The target is a low molecular weight phosphatase family protein from Gammaproteobacteria. Its site is a largely hydrophobic surface formed by several strands, part of a helix and the adjoining loops.

The target sequence is: MSKPHLIFICTENSARSLMAEAIAKHNFGDRFEVASAGTDPQHPDIRAMEAIKRHGLSVEGLRSKSLDEFAGLTMEYAIILCSKAGMLRGPACETHYGVGFSRS

The binder is a nanobody whose starting sequence is: QVQLQESGGGVVGPGGSLRLACAFSGRISKIQTMAWFRQTPGEERDFVAAILMKIIVASYGDFVEGRFTITRDNAKNTVNLQMNFLKPEDTADYYCAASRSIDPTDDYDYWGQGTQVTVSS

Structure prediction before any mutation:
């Protein structure tokens, strides 16, 4: 029986989506197949990777990936992180995709 | 460069069902999101549902309340909206839209001509 898929999406897949992946793997990795991806992937931000380690989270397997690597897959949940909005006021806006997701 | 054509609108009684289809063609490789919107005369367009083109996930407007389902049919190159338990408040022109943005709340680049749904009591 396969685990449901949860993916975090941003533009570059360099910082917040990698942090979100690390956190979600730590908390829900036994129940979800957790990933992150970007629409225009770059490289992991060194400061983000260090922050993940400082929070006691694993960086194993984290890399910047294209959304195309997941093409055609059904995801139970997708969370879109808006890095541009976060730079102006703090955390990026989030837009959610997923079965049965309603406002929190 | 992207053409969208809606079909499937019509007249139905309360509690009825309709299935809308949006045929898409053209340069779709850059399209990240397709969506349905609706509009009643004198009001702004309301977001109904969106689906990502590269992975299979969907988002819905709050008023949908689990009654509608957006899906993609790769064989027919359509994005479909199954509408169940229709209410008079669902009466509107329904529009298909496509965006180069992954964020369904961003602006949409391409729009269809619309198809009318009328739920008469």
């Amino acid at each position: 029986m396969s685990k449901p898929h949860l993916i975090f999406i941003c533009t570059e897949n360099s910082a917040r989506s990698l942090m979100a992946e690390a956190i979600a793997k730590h908390n829900f990795g036994d129940r979800f197949e957790v990933a992150s991806a970007g629409t225009d992937p770059q490289h992991p931000d060194i400061r983000a990777m260090e922050a993940i380690k400082r929070h006691g989270l694993s960086v194993e397997g984290l890399r910047s990936k294209s959304l195309d690597e997941f093409a055609g897959l059904t995801m139970e949940y997708a969370i879109i992180l808006c890095s541009k909005a976060g730079m102006l006021r703090g955390p990026a806006c989030e837009t959610h995709y997923g079965v049965g997701f309603s406002r929190s | 460069q992207v053409q969208l054509q809606e079909s499937g609108g019509g007249v139905v009684g309360p509690g009825g069902s309709l299935r809308l289809a949006c045929a898409f063609s053209g340069r779709i490789s850059k399209i990240q999101t397709m969506a349905w919107f609706r509009q009643t005369p004198g009001e702004e367009r309301d977001f109904v549902a969106a689906i990502l083109m590269k992975i299979i996930v969907a988002s819905y407007g709050d008023f949908v309340e689990g009654r509608f389902t957006i899906t993609r049919d790769n064989a027919k190159n359509t994005v479909n909206l199954q509408m169940n338990f229709l209410k008079p408040e669902d009466t509107a022109d329904y529009y298909c839209a496509a965006s180069r943005s992954i964020d369904p709340t961003d602006d949409y680049d391409y729009w269809g001509q619309g198809t009318q749904v009328t739920v008469s009591s």

Residues are numbered sequentially along each chain, not by an antibody scheme. All structures and changes in binding are computed predictions rather than laboratory measurements.

In the starting design, the CDR2 backbone forms hydrogen bonds with target Gly72, Leu73, Met75 and Gly98, while CDR3 lies against target Thr39, Ile80, Thr95 and Tyr97. Each round makes replacements in the reference, the best binder so far, and is compared with it.

Round 1, I55F/I102W, is predicted to bind far worse. In the reference, binder Ile55 sits among target Leu67, Phe70 and Met75, and Ile102 in CDR3 rests on target Thr39 and Ile80. The variant cannot be placed reliably, which suggests that at least one position has too little room for an aromatic ring.

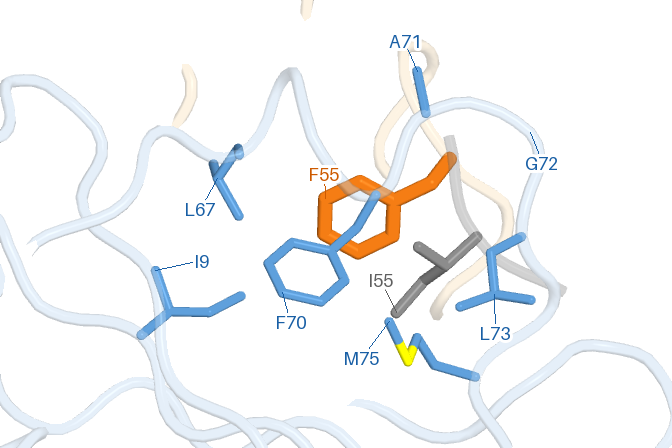
I55F near target Leu67, Phe70 and Met75, with the old side chain gray, the new one orange and target residues blue. Dashes in these pictures mark polar contacts in a single prediction; the discussion ignores those that don't recur across predictions.

I55L/I102T, in round 2, is predicted to impair binding. No dependable pose emerges. Leucine keeps the volume of isoleucine but moves its branch, while threonine keeps the branch but is smaller and polar, so either shape or hydrophobicity may be at issue.

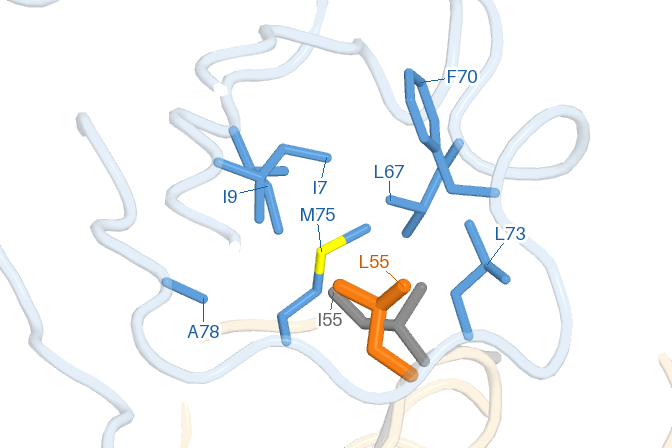
I55L among target Leu67, Phe70, Leu73 and Met75.

Round 3 introduces I55Y/A58Y and is predicted to bind much worse. Binder Ala58 pairs with target Gly98 through its backbone, a bond that needs no large side chain. The tyrosines may crowd CDR2, although their placement is too uncertain to show it.

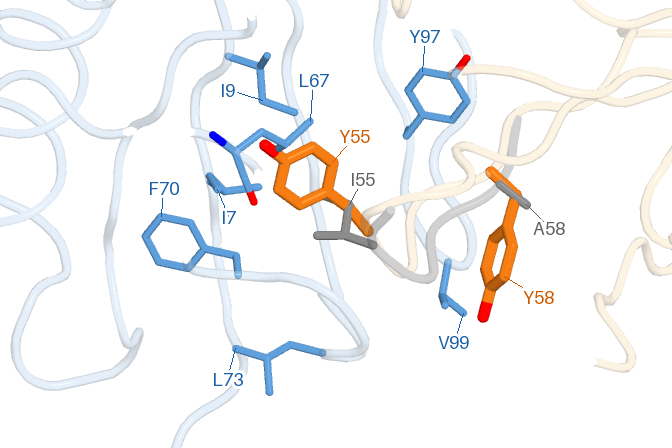
I55Y/A58Y with target Leu67, Phe70, Tyr97 and Val99.

In round 4, I28T/L52M/A58S is predicted to improve binding and becomes the reference. Binder Met52 retains the leucine's contact with target Tyr97 and also reaches target Ile9. Binder Ser58 preserves the backbone bond to target Gly98, and position 28 in CDR1 makes no lasting contact in either form. The longer, flexible methionine is a plausible source of the gain, but its effect is not isolated.

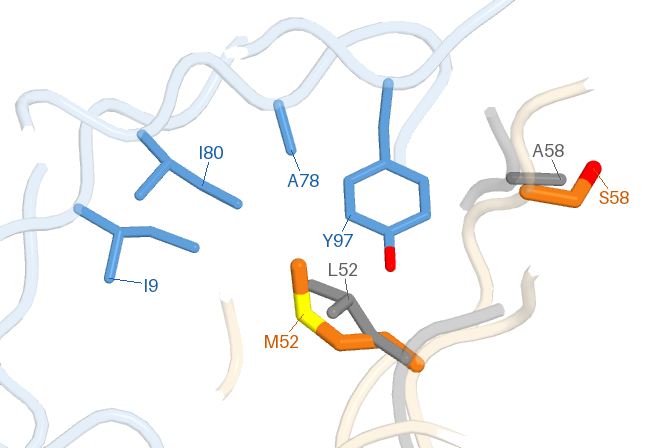
L52M/A58S beside target Ile9 and Tyr97.

The I56L/I102Y variant of round 5 is predicted to bind worse. In the reference, binder Ile56 lies along target Gly72 to Thr74 and makes backbone bonds to target Leu73 and Met75. The pose now shifts: the leucine only grazes target Arg89 to Pro91, and binder Met52 and Val57 meet target Leu88. Binder Tyr102 keeps the isoleucine's partners, so the lost CDR2 pairing seems the likelier cost.

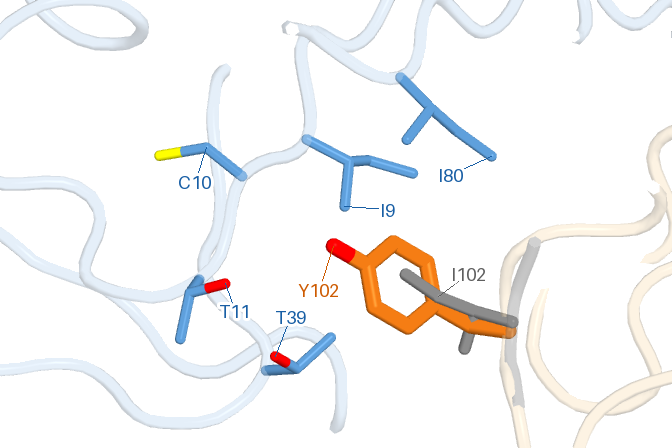
I102Y near target Ile9, Thr39 and Ile80.

Round 6 combines I55L/I56L, which is predicted to impair binding. The modelled complex loses its well-defined arrangement, although side-chain volume is unchanged. Isoleucine branches at its beta carbon and favors an extended backbone, which may help this stretch pair with the target.

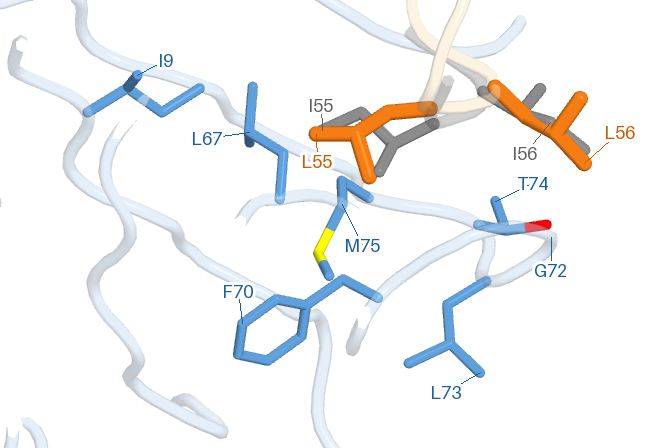
I55L/I56L alongside target Leu67, Phe70 and Gly72 to Met75.

With S59I/I102M, round 7 is predicted to bind far worse. Binder Ser59 contacts target Tyr97 in the reference, and binder Ile102 meets target Ile9, Thr39 and Ile80. Both new side chains are hydrophobic, yet no credible pose results, leaving the cause unresolved.

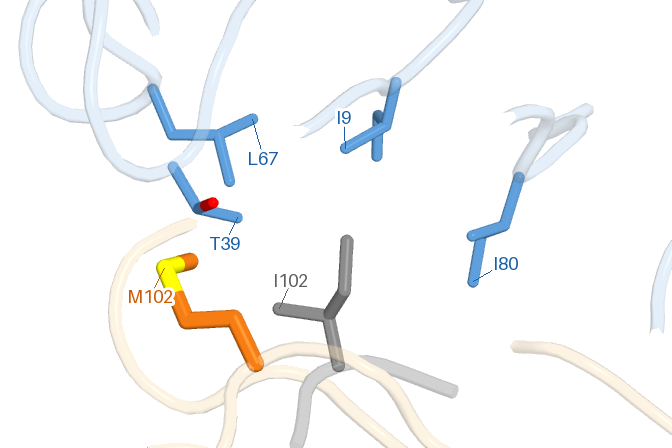
I102M with target Ile9, Thr39, Leu67 and Ile80.

K54T/I102V, in round 8, is predicted to bind better and is carried forward. Binder Thr54 gives up the lysine's salt bridge to target Asp68 but gains contact with target Ala71, keeping target Leu67 and the backbone bond to target Gly72. Binder Val102 loses target Ile9, stays on target Thr39 and Ile80, and adds a backbone hydrogen bond to target Tyr97. Shorter side chains may let the loops settle closer, though neither replacement can be credited alone.

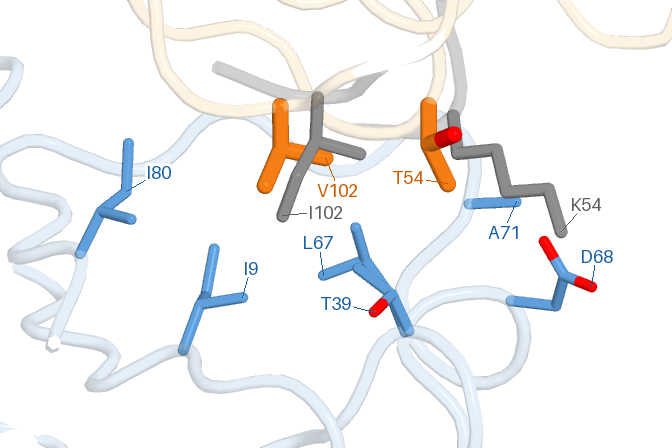
K54T/I102V with target Thr39, Leu67, Asp68, Ala71 and Ile80.

Round 9, Q32F/S59R, is predicted to leave binding about the same, and the reference stands. In CDR1, Gln32 scarcely reaches target Leu67, whereas phenylalanine rests on target Thr39. Binder Arg59 stays against target Tyr97 and adds a hydrogen bond to the backbone of target His96. Binder Thr54 loses target Ala71, however, which may offset these additions.

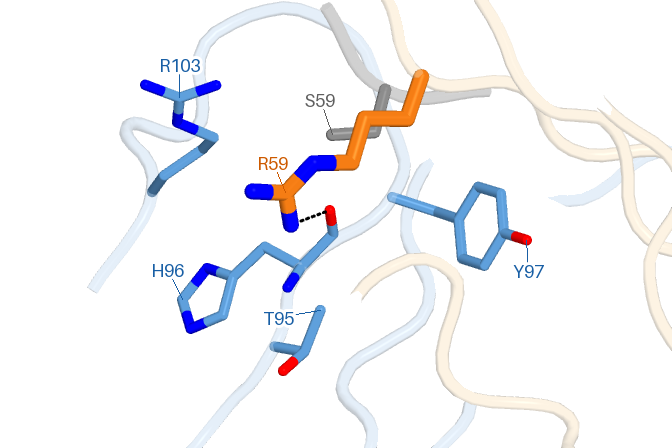
S59R beside target His96 and Tyr97.

In round 10, A50N/D103N is predicted to impair binding severely. Ala50 in CDR2 only brushes target Tyr97, while Asp103 in CDR3 contacts target Ile80 and hydrogen-bonds to target Thr95. With no reliable pose for the variant, a larger polar group at 50 and a lost charge at 103 both remain possible causes.

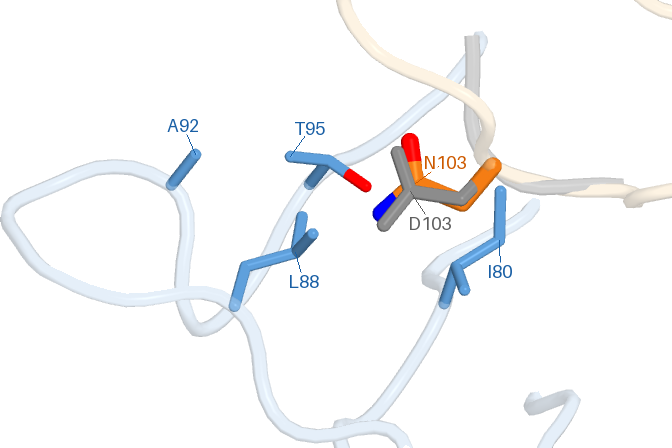
D103N near target Ile80 and Thr95.

Round 11 brings I56M/S58R and is predicted to bind much worse. The binder moves, and its backbone bonds to target Leu73, Met75 and Gly98 give way to one between binder Arg58 and target Arg89. Binder Met52 and Val57 leave target Tyr97, and binder Asp103 loses its bond to target Thr95. As in round 5, a pair that removes binder Ile56 displaces CDR2.

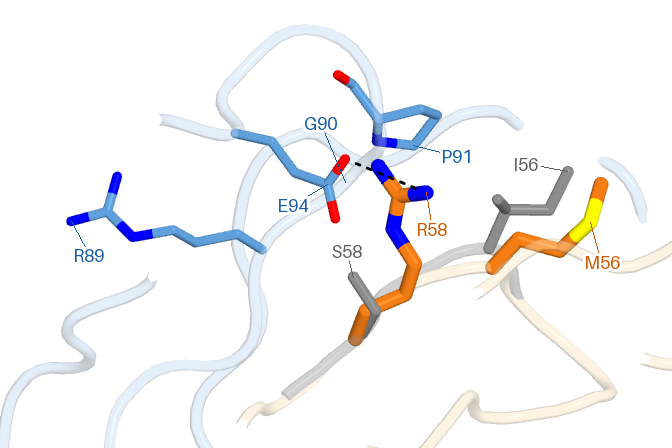
I56M/S58R with target Arg89, Gly90 and Pro91.

A50W/I56Y, in round 12, is predicted to impair binding greatly. The variant has no trustworthy placement. Tryptophan may be too large for the space near target Tyr97, and tyrosine may disturb the backbone pairing at binder position 56.

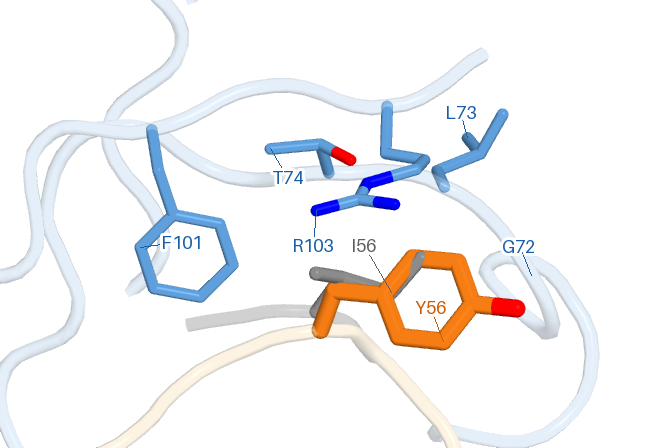
I56Y near target Gly72, Leu73 and Thr74.

Round 13, I55V/V57I/S58K, is predicted to bind worse. All three positions keep their partners, including target Met75, Ala78 and Tyr97 for binder residue 57, but the unchanged binder Ile56 no longer packs against target Leu73. Moving a methyl group between neighbors, or adding a long charged side chain, may be enough to loosen the fit.

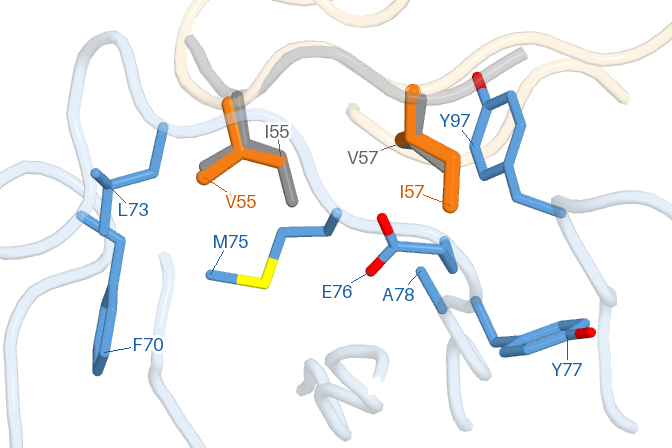
I55V/V57I among target Phe70, Leu73, Met75, Ala78 and Tyr97.

The T54Y/D103N variant of round 14 is predicted to bind far worse. Binder Tyr54 loses target Ala71, while binder Asn103 keeps the aspartate's contacts, so the contacts do not explain so large a decline. D103N also appears in round 10, hinting that the charge matters, but neither round tests it alone.

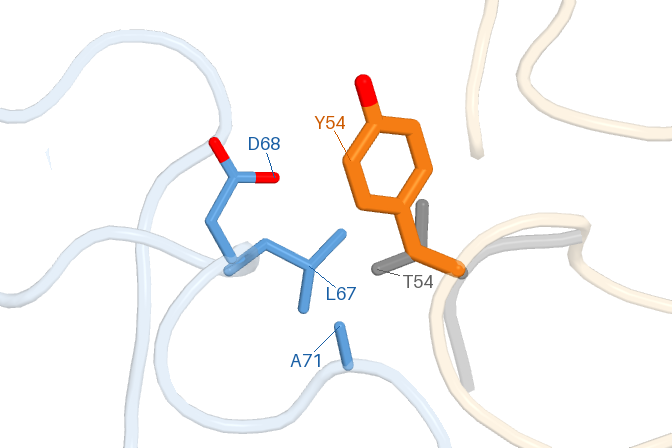
T54Y beside target Leu67, Asp68 and Ala71.

In round 15, T54V/V102H is predicted to impair binding. Binder Val54 reproduces the contacts of the similarly shaped threonine. Binder His102 trades target Ile80 for target Leu67 and loses the hydrogen bond to target Tyr97. The polar ring may suit this patch poorly, although the missing hydroxyl at 54 could also contribute.

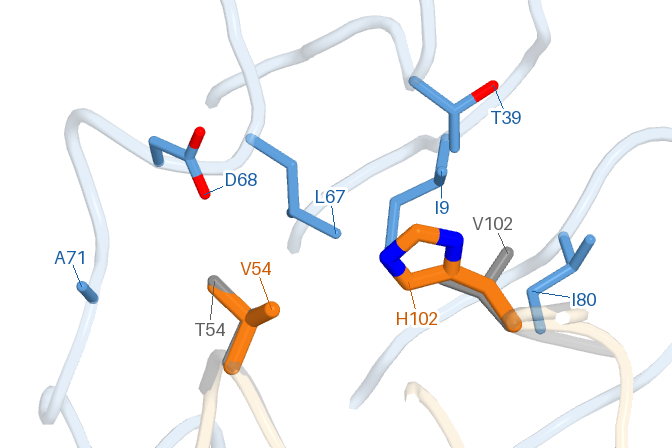
T54V/V102H with target Thr39, Leu67, Ala71 and Ile80.

Round 16 makes Q32D/T105I and is predicted to bind worse. Binder Asp32 has no persistent contact. In CDR3, Thr105 lightly touches target Thr95, whereas isoleucine makes a backbone hydrogen bond to target Arg103. The adjacent binder Pro104 loses target Tyr97, and that ring packing may be worth more than the new bond.

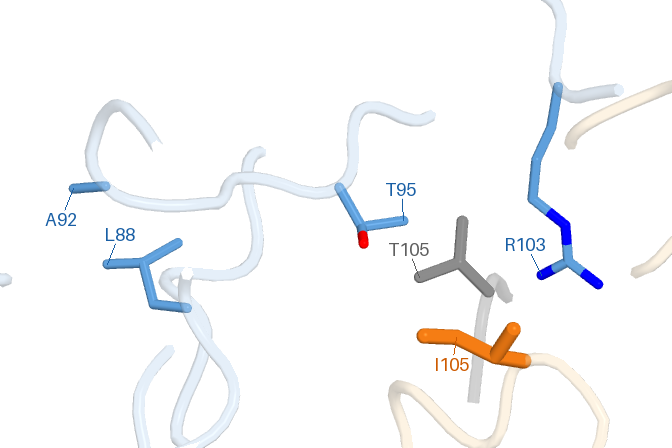
T105I near target Thr95 and Arg103.

T54L/I56W, in round 17, is predicted to bind much worse. Both original residues are beta-branched and bond to the backbone of the target loop from Gly72 to Met75. Larger side chains without that branch may disrupt the pairing, but the variant's pose is too doubtful to confirm this.

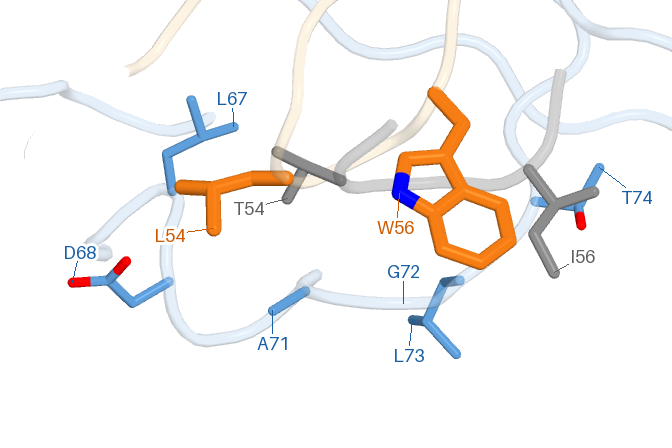
T54L/I56W alongside target Leu67 and Ala71 to Thr74.

Round 18, M53K/S59R, is predicted to improve binding and becomes the reference. Binder Arg59 again adds a hydrogen bond to the backbone of target His96 while keeping target Tyr97. Position 53 in CDR2 has no stable contact before or after. The arginine's reach offers an explanation, but S59R with Q32F gives no net gain, so an indirect role for the lysine cannot be excluded.

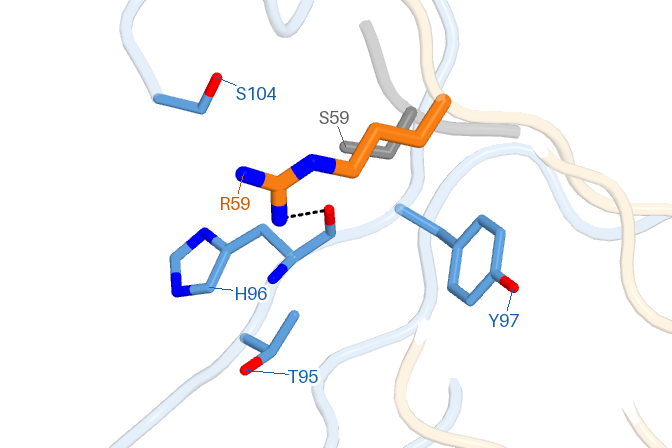
S59R with target Thr95, His96 and Tyr97.

The best design overall carries I28T/L52M/M53K/K54T/A58S/S59R/I102V. It is predicted to bind far better than the starting nanobody, with moderate confidence in the modelled interface.

Its sequence is: QVQLQESGGGVVGPGGSLRLACAFSGRTSKIQTMAWFRQTPGEERDFVAAIMKTIIVSRYGDFVEGRFTITRDNAKNTVNLQMNFLKPEDTADYYCAASRSVDPTDDYDYWGQGTQVTVSS

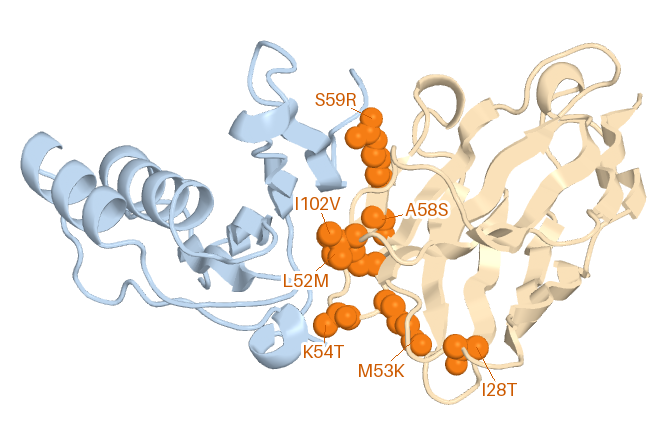
The final complex, with the target pale blue, the binder pale orange and side chains that differ from the start as orange spheres.

Against this target, the predictions favor a CDR2 that pairs with the target backbone through binder positions 54, 56 and 58 and presents closely fitting hydrophobic side chains. Binder Met52 spans target Ile9 and Tyr97, binder Ile55 sits among target Leu67, Phe70 and Met75, binder Ile56 follows the neighboring target loop, and binder Val57 meets target Met75, Ala78 and Tyr97. Around this core, the favored binder has threonine at 54, a small residue at 58 and arginine at 59. CDR3 contributes a compact aliphatic residue at 102, aspartate at 103 to bond with target Thr95, and proline at 104 against target Tyr97.

Because replacements always come in groups, these preferences are inferences. The predictions disfavor variants that replace either isoleucine at 55 or 56, enlarge position 50, put bulky side chains at 58 or rings at 102, or neutralize position 103. They favor keeping the backbone pairing and close fit over adding hydrophobic bulk.